# Building a minibinder against a MarR family transcriptional regulator

The target is a DNA-binding transcriptional regulator of the MarR family, from the Terrabacteria group; the sequence used here may be one domain of it. MarR proteins are bacterial regulators that typically bind DNA as dimers. The binder is a 68-residue helical minibinder.

Target sequence: MLVSEAVYALGQRGVPATVNAIAHEIGIDQSGASRLIKSATAAGYVVMAASAADGRLREASLTLAGRTMLDQAHRWQEEIFDQLTTGWSEKKRRDFQQAMTDLMDRSYAMEA

Starting binder sequence: VSEALLRVFALMFSEGVSLEEAVRRVEERGERVDPVRALFYLAGIAARRYNPSGYTQGAKLYRRYRRR

Predicted structure:
Amino acid sequence: MLVSEAVYALGQRGVPATVNAIAHEIGIDQSGASRLIKSATAAGYVVMAASAADGRLREASLTLAGRTMLDQAHRWQEEIFDQLTTGWSEKKRRDFQQAMTDLMDRSYAMEA
Amino acid sequence: VSEALLRVFALMFSEGVSLEEAVRRVEERGERVDPVRALFYLAGIAARRYNPSGYTQGAKLYRRYRRR
């Protein structure tokens, strides 16, 4: 699951999902990322392939099964959030989401 | 995501109970739940609305917090 989320997020930003990029995205070392990628590949959710732009670079991508499972997980995450915020105005929900996004961005910048 | 944490969220969703109450019910079954971890996951879910890395950043921040 976490590797699939990382591959998705890197793809949305146009960043090649190398082992190093996935390790950085998740916040673990490269050997830990390799083990998680191996597990996701064995489960049929992820595939590693040589980059078209640089044949020495290997990139992860989601299989159809991996994307399908991730879509279902994202819908489930949305339902949890909607249920927990029952009674909130739409403005309050969006303000909370924006505030969490800002805090995550600030936290990331502090690592530099 | 742990199965105990998923049960906490399912209880909140299905029964409408608070986070604290859901944690109590799951722990009565002998499962352990960390409410701080639950809050980091919720923050990540919320952040993913505007940032595709929201979920992974939430998990990353929890991992850093736990190392202390």

The site is mostly helical. Its greasy side chains include W76, I80, F81 and L84, with F96, M100 and M104 further along the chain. Acidic residues are scattered among them: E5, E25, E78, E79, D105 and E111. The N-terminus, from M1 onward, also belongs to the site.

Everything said here about structure and binding comes from computed predictions, not from experiments. The starting design has no predicted placement on the target that can be trusted, so its contacts cannot be described. Each design below is compared with the incumbent, the best design up to that point.

## 1. F9→Y + G58→A

F9 sits in the binder's helix 1 and G58 in helix 4. With no reliable pose for the start, what either residue touched is unknown.

The pair is predicted to be helpful, and both swaps are carried forward. A dependable pose now appears, with Y9 against the target's I80 and A58 against its M104. Glycine has no side chain, so alanine's methyl group probably gives helix 4 something to place against M104. The two swaps came together, so neither can claim the gain alone.

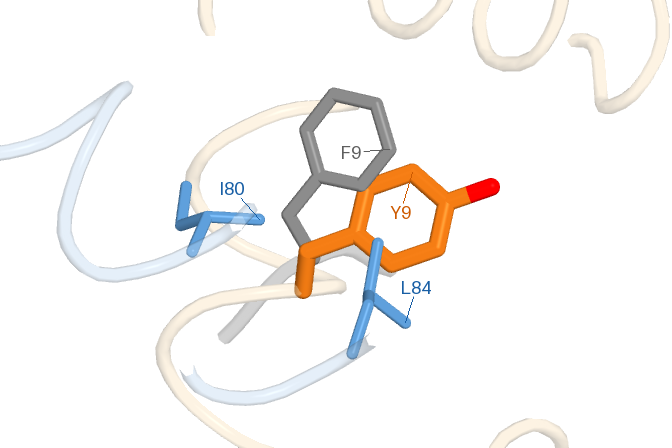
Close-up of F9→Y, with the old side chain in gray, the new one in orange and the target's I80 and L84 in blue. These views use one predicted model apiece and draw its polar contacts as dashes; a bond that most other predictions lack is treated as absent in the text.

## 2. A10→D + A47→P

A10, in helix 1, rests against the target's W76. A47, in helix 3, nestles among T101, M100 and M104, and its backbone hydrogen-bonds to T101.

Together these swaps are predicted to be strongly harmful, so the incumbent stands. The trusted pose disappears, leaving no new contacts to read. Proline fits poorly inside a helix, which may be part of the trouble at 47, though the acid placed near W76 could matter as much.

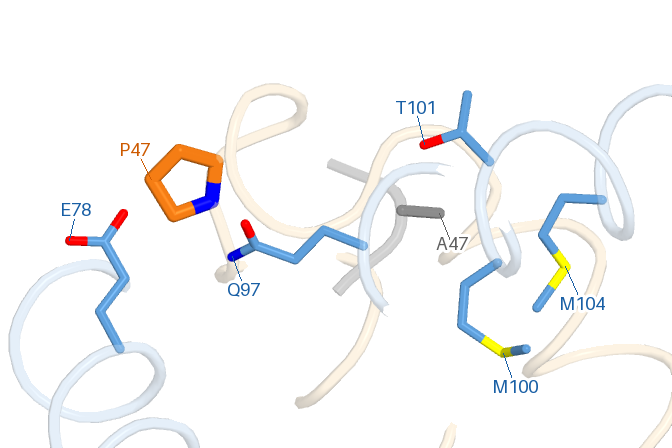
Close-up of A47→P, laid onto the earlier design's pose, with the target's E78, Q97, M100, T101 and M104.

## 3. F40→P + L61→I + R63→S

F40, in helix 3, only grazes the target's M104. In helix 4, L61 lies against S107, while the side chain of R63 hydrogen-bonds to the backbone of I26 and covers I28.

This design is predicted to be strongly harmful and is set aside. No reliable pose survives. Serine is much shorter than arginine and probably cannot replace its reach to I26 and I28, but three simultaneous changes leave the blame shared.

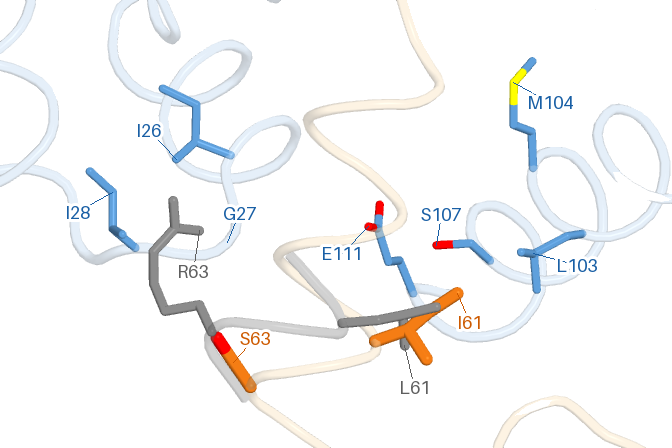
Close-up of L61→I and R63→S, with the target's I26, G27, I28, L103, M104, S107 and E111.

## 4. L6→A + A46→E

L6, in helix 1, covers the target's W76, Q77 and I80. A46, in helix 3, fits against F96, Q97 and M100.

The prediction is that this pair is harmful, though less severely than the previous two designs, and the incumbent is unchanged. The pose is no longer dependable. A likely reason is that glutamate brings charge to a largely greasy patch around F96 and M100; the loss of leucine's bulk at position 6 cannot be separated from it.

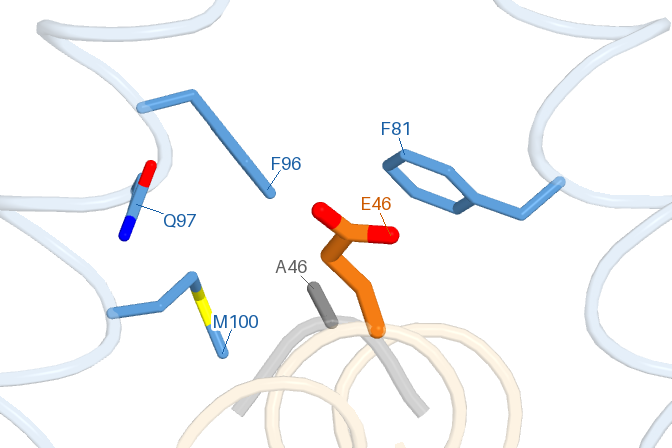
Close-up of A46→E, with the target's F81, F96, Q97 and M100.

## 5. V17→L + S18→D + R64→L

V17 and S18 lie in a loop and have no lasting contact with the target. R64, in helix 4, forms a salt bridge with the target's E111 and lies along it.

The trio is predicted to be helpful, and all three swaps join the incumbent. L17 and D18 still have no lasting contact, and L64 merely brushes E111. Elsewhere, the backbone of Q57 picks up a hydrogen bond to Y108, while L61 loses its contact with S107. On paper a salt bridge has been given up, so these contacts do not explain the gain.

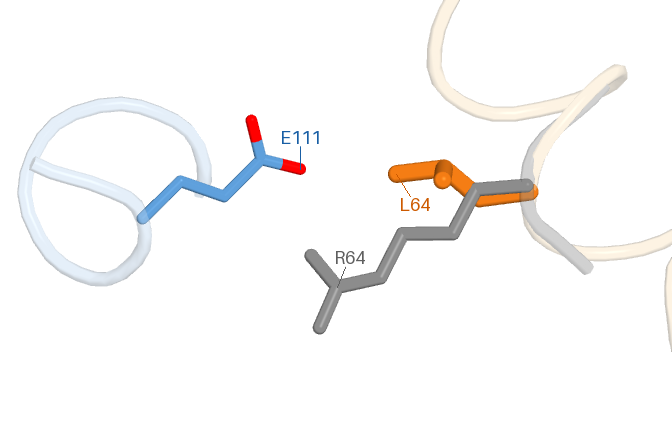
Close-up of R64→L, with the target's E111.

## 6. L6→Y + G44→A

L6 now covers the target's W76 and I80 from helix 1. G44, in helix 3, comes only marginally close to M104.

This design is predicted to be strongly harmful, and neither swap is kept. The binder loses its trusted placement. Tyrosine is larger and more polar than leucine, so it may not fit the space beside W76 and I80. The added methyl at 44 is an equally open suspect.

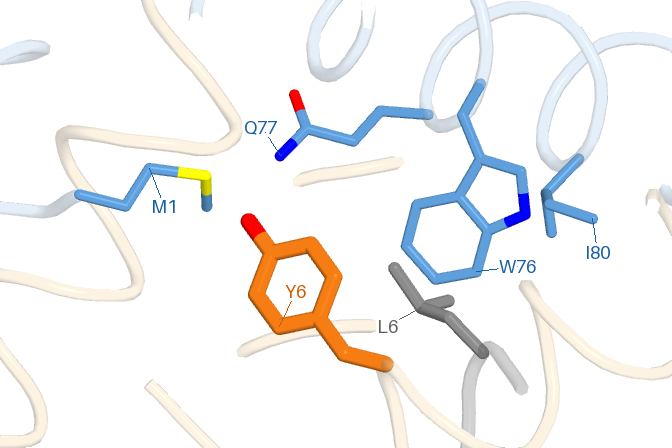
Close-up of L6→Y, laid onto the earlier design's pose, with the target's M1, W76, Q77 and I80.

## 7. R48→M

R48, in helix 3, is a polar hub: it forms a salt bridge with the target's E5, hydrogen-bonds to H74 and Q77, and rests against H74.

On its own, this swap is predicted to be strongly harmful, and R48 stays. No dependable pose remains. Because nothing else changed, the effect belongs to this position. Methionine is uncharged and cannot form the salt bridge, which is the likeliest reason.

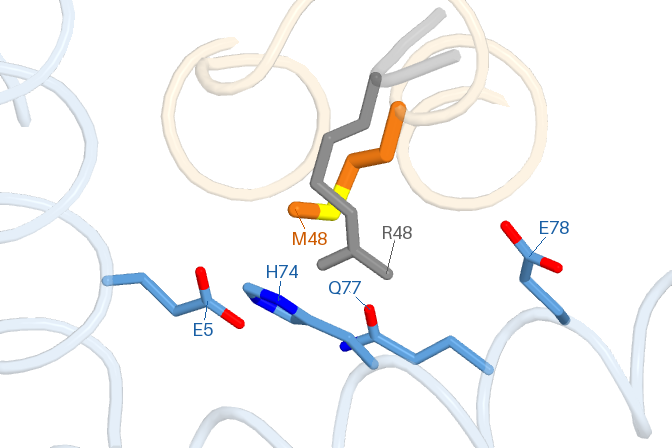
Close-up of R48→M, with the target's E5, H74, Q77 and E78.

## 8. F40→V + Q57→Y + R63→H

F40 has only a marginal contact with the target's M104. Q57, in helix 4, lies against Y108 and hydrogen-bonds to it through its backbone. R63 reaches the backbone of I26 with its side chain and covers I28.

The combination is predicted to be strongly harmful, leaving the incumbent in place. Its pose cannot be trusted. Histidine is shorter than arginine and may fall short of I26, but the extra bulk of Y57 could also be responsible.

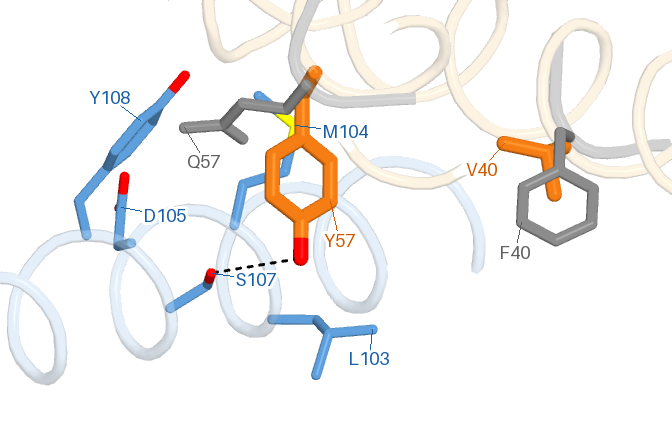
Close-up of Q57→Y and F40→V, with the target's L103, M104, D105, S107 and Y108.

## 9. F13→Y + Y55→S + R63→H

F13, in helix 1, sits against the target's Q83 and L84. Y55, in helix 4, covers L2, E5 and Q77. R63 again holds the backbone of I26 and shields I28.

Together the three are predicted to be strongly harmful, and none is adopted. The placement is lost. Serine has no ring to cover L2 and Q77 as tyrosine does, which probably contributes, although the design cannot isolate that effect.

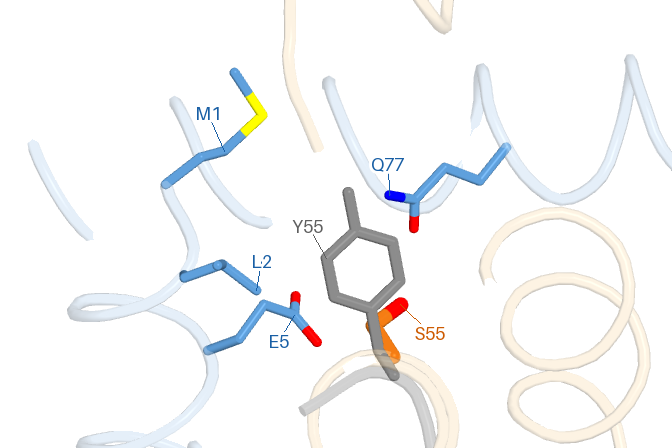
Close-up of Y55→S, with the target's M1, L2, E5 and Q77.

## 10. Y41→L

Y41 is in helix 3 and has no lasting contact with the target.

This single swap is predicted to be strongly helpful, and L41 enters the incumbent. The new leucine makes no lasting contact either; the changes are all elsewhere. V1 now meets the target's Q83, and L5 covers W76 and I80. In exchange, L6 leaves W76, Y9 leaves L84 and F13 leaves Q83. The benefit therefore looks indirect, perhaps through how the binder's own helices settle, but the contacts do not show why.

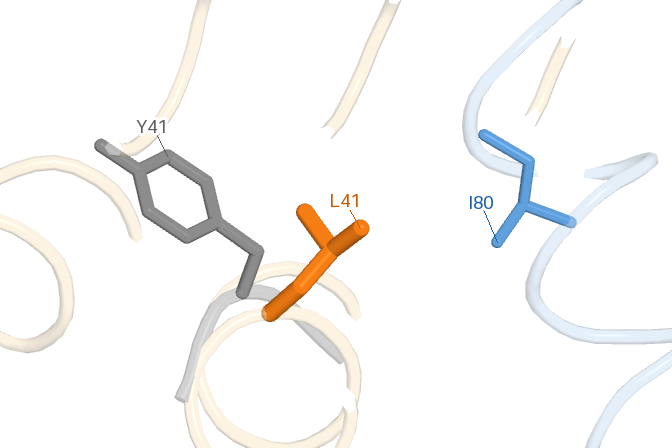
Close-up of Y41→L, with the target's I80.

## 11. Y9→F + A47→Y

Y9 is now richly engaged: its side chain hydrogen-bonds to the backbone of the target's A73 and to Q77, and it lies against A73, W76, Q77 and I80. A47 sits between M100 and M104, with its backbone hydrogen-bonded to T101.

The pair is predicted to be strongly harmful, so the incumbent keeps both residues. No reliable pose is left. Phenylalanine lacks the hydroxyl of tyrosine, and losing its hydrogen bonds is a probable cost; crowding by tyrosine at 47 is another possibility.

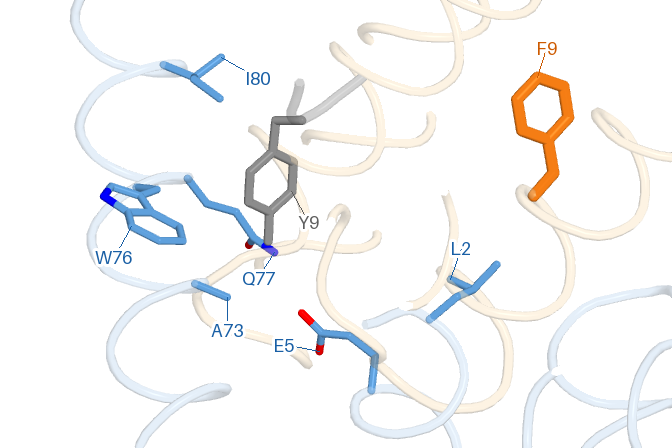
Close-up of Y9→F, laid onto the earlier design's pose, with the target's L2, E5, A73, W76, Q77 and I80.

## 12. L5→R + L19→M + A43→Q

L5 covers the target's W76 and I80. L19, in helix 2, lies against M69 and W76, and A43, in helix 3, against M100.

Predicted to be strongly harmful, this design is rejected even though its interface can still be read. R5 gains a salt bridge with E79, M19 keeps W76 but not M69, and Q43 stays on M100. A46 reaches F81, R49 forms a salt bridge with E78, and R63 touches I26. Against that, Y9 loses A73 entirely, including the hydrogen bond to its backbone, and D18 loses one to the backbone of M1. The likely lesson is that new charge pairs do not make up for lost greasy contact.

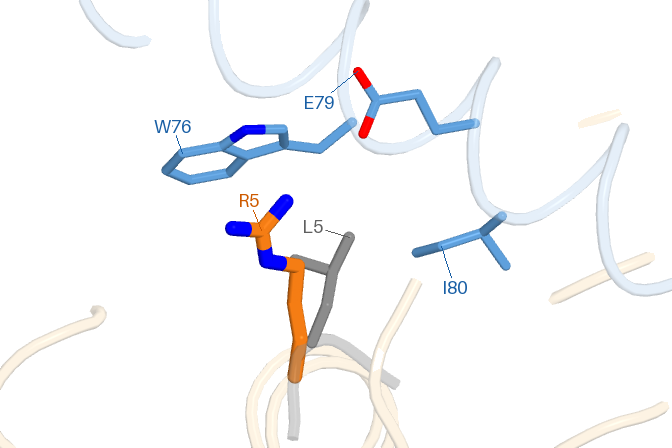
Close-up of L5→R, with the target's W76, E79 and I80.

## 13. L5→I + S53→D

L5 rests on the target's W76 and I80. S53, at helix 4, hydrogen-bonds to R13 and E25.

The two swaps are predicted to be strongly harmful, and the incumbent holds. The pose is no longer trustworthy. Aspartate would place a negative charge near the acidic E25, a plausible source of repulsion, though isoleucine's different shape at position 5 may also count.

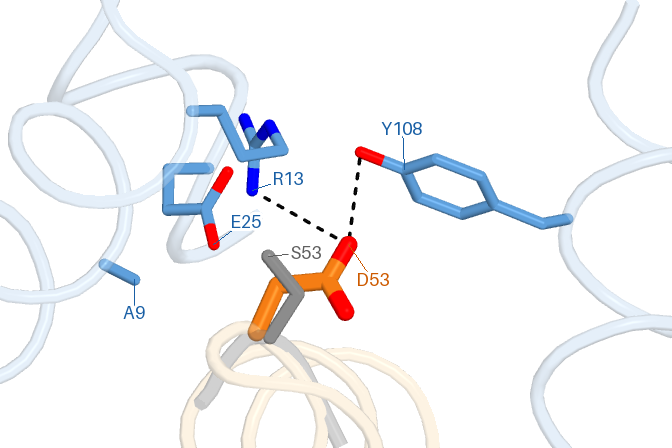
Close-up of S53→D, with the target's A9, R13, E25 and Y108.

## 14. L19→K

L19 lies against the target's M69 and W76 from helix 2.

Alone, this swap is predicted to be strongly harmful, and L19 is retained. K19 has no lasting contact with the target. The damage spreads: L5 loses I80, and Y9 loses its hydrogen bonds to the backbone of A73 and to Q77. A charged lysine is probably a poor stand-in for leucine beside such greasy neighbors.

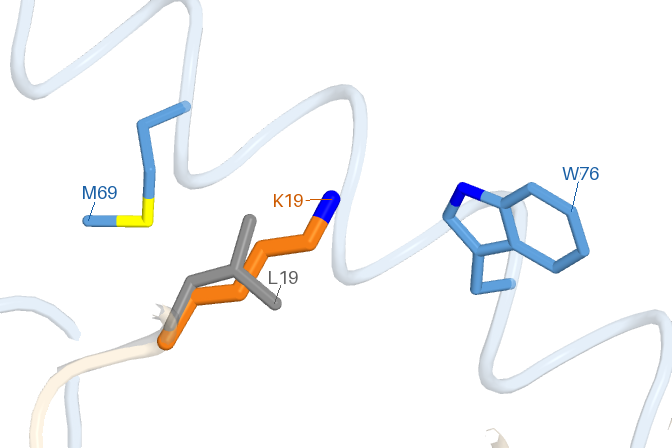
Close-up of L19→K, with the target's M69 and W76.

## 15. Y9→W + I45→L + A47→E

Y9 has its hydrogen bonds to the A73 backbone and Q77, plus its contacts with A73, W76, Q77 and I80. I45, in helix 3, covers Q77, I80 and F81. A47 fits against M100 and M104 and bonds to T101 through its backbone.

This trio is predicted to be strongly harmful and goes no further. A dependable pose is missing. Glutamate puts charge and bulk where a small alanine faces two methionines, a likely problem, but tryptophan's larger size at position 9 may be just as costly.

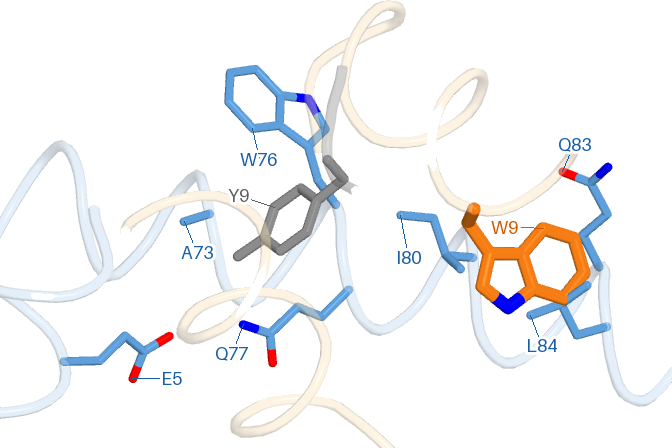
Close-up of Y9→W, laid onto the earlier design's pose, with the target's E5, A73, W76, Q77, I80, Q83 and L84.

## 16. L42→R + N51→K

L42, in helix 3, is buried against the target's F81, L84 and F96. N51, in a loop, hydrogen-bonds to D105.

The pair is predicted to be strongly harmful, and the incumbent is untouched. The placement can no longer be relied on. Arginine's charge is poorly suited to the greasy trio around position 42, which probably weighs heavily, though the contribution of K51 is unresolved.

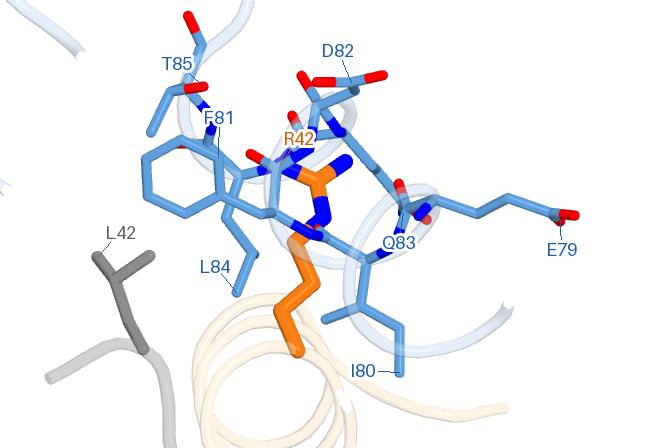
Close-up of L42→R, laid onto the earlier design's pose, with the target's E79, I80, F81, D82, Q83, L84 and T85.

## 17. Y9→F + L42→M + G54→V

Y9 holds the A73 backbone and Q77 by hydrogen bonds and covers W76 and I80. L42 fills the space by F81, L84 and F96. G54, in helix 4, has only slight contact with M104.

Once more the prediction is strongly harmful, and all three swaps are dropped. No trusted pose remains. Losing tyrosine's hydroxyl is a reasonable suspect, but methionine at 42 and the added bulk at 54 cannot be cleared.

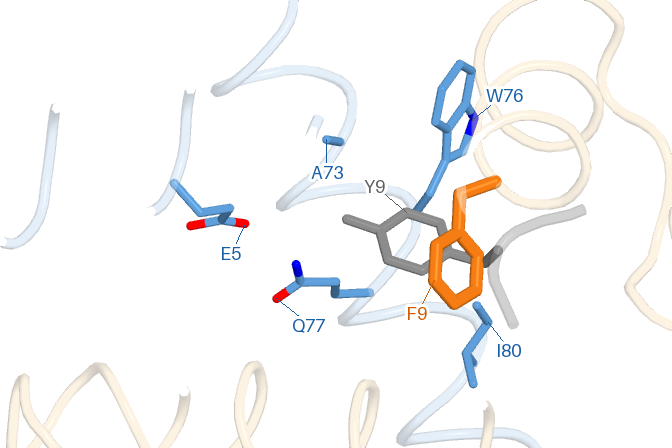
Close-up of Y9→F, laid onto the earlier design's pose, with the target's E5, A73, W76, Q77 and I80.

## The best design

The best design overall is the one reached with Y41→L. It differs from the start by F9→Y, G58→A, V17→L, S18→D, R64→L and Y41→L. It is predicted to be far better than the start, with a confidently modelled interface.

Final binder sequence: VSEALLRVYALMFSEGLDLEEAVRRVEERGERVDPVRALFLLAGIAARRYNPSGYTQAAKLYRLYRRR

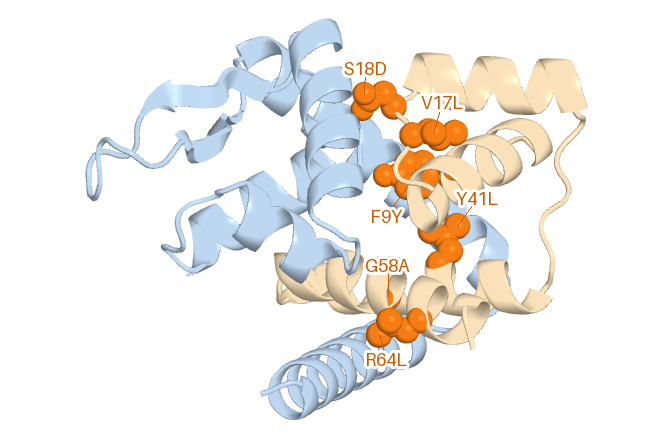
The whole final complex, with the target in pale blue, the binder in pale orange and the side chains that differ from the start as orange spheres.

## What this target wants from a binder

The predictions favor a greasy core. L5 and L19 should stay hydrophobic to cover W76, along with I80 and M69. The lysine result at 19 is the clearest evidence, since it stands alone. L42 and I45 serve the same purpose around F81, where charge at 42 looks unwelcome. Even similar greasy replacements at 5, 42 and 45 appear only in failed combinations, so their own effects are uncertain.

Y9 suits a site that offers both greasy surface and hydrogen-bonding partners. Designs with phenylalanine or tryptophan there fare badly, always alongside other swaps.

Small residues are favored where helix 3 meets F96, M100 and M104. A46 and A47 fit closely, and every design that replaces either one does worse, again in company.

Polar positions need the right partner. R48 is the firmest case: it needs its charge and its hydrogen bonds, and a lone swap to methionine is predicted to be ruinous. R63 reaches the backbone of I26, and designs with serine or histidine there fail, though never in isolation. S53 is best left uncharged beside E25, with the same caution. Yet not every salt bridge is essential: the design that gives up R64's bond to E111 improves, and K60 pairs with E111 in the final model.

What to avoid, then, is charge in the greasy core, bulk or proline at the tight alanines, and trading buried hydrophobic contact for a new surface salt bridge. Finally, residues away from the interface deserve attention too: Y41→L touches nothing on the target, yet it brings a large predicted gain.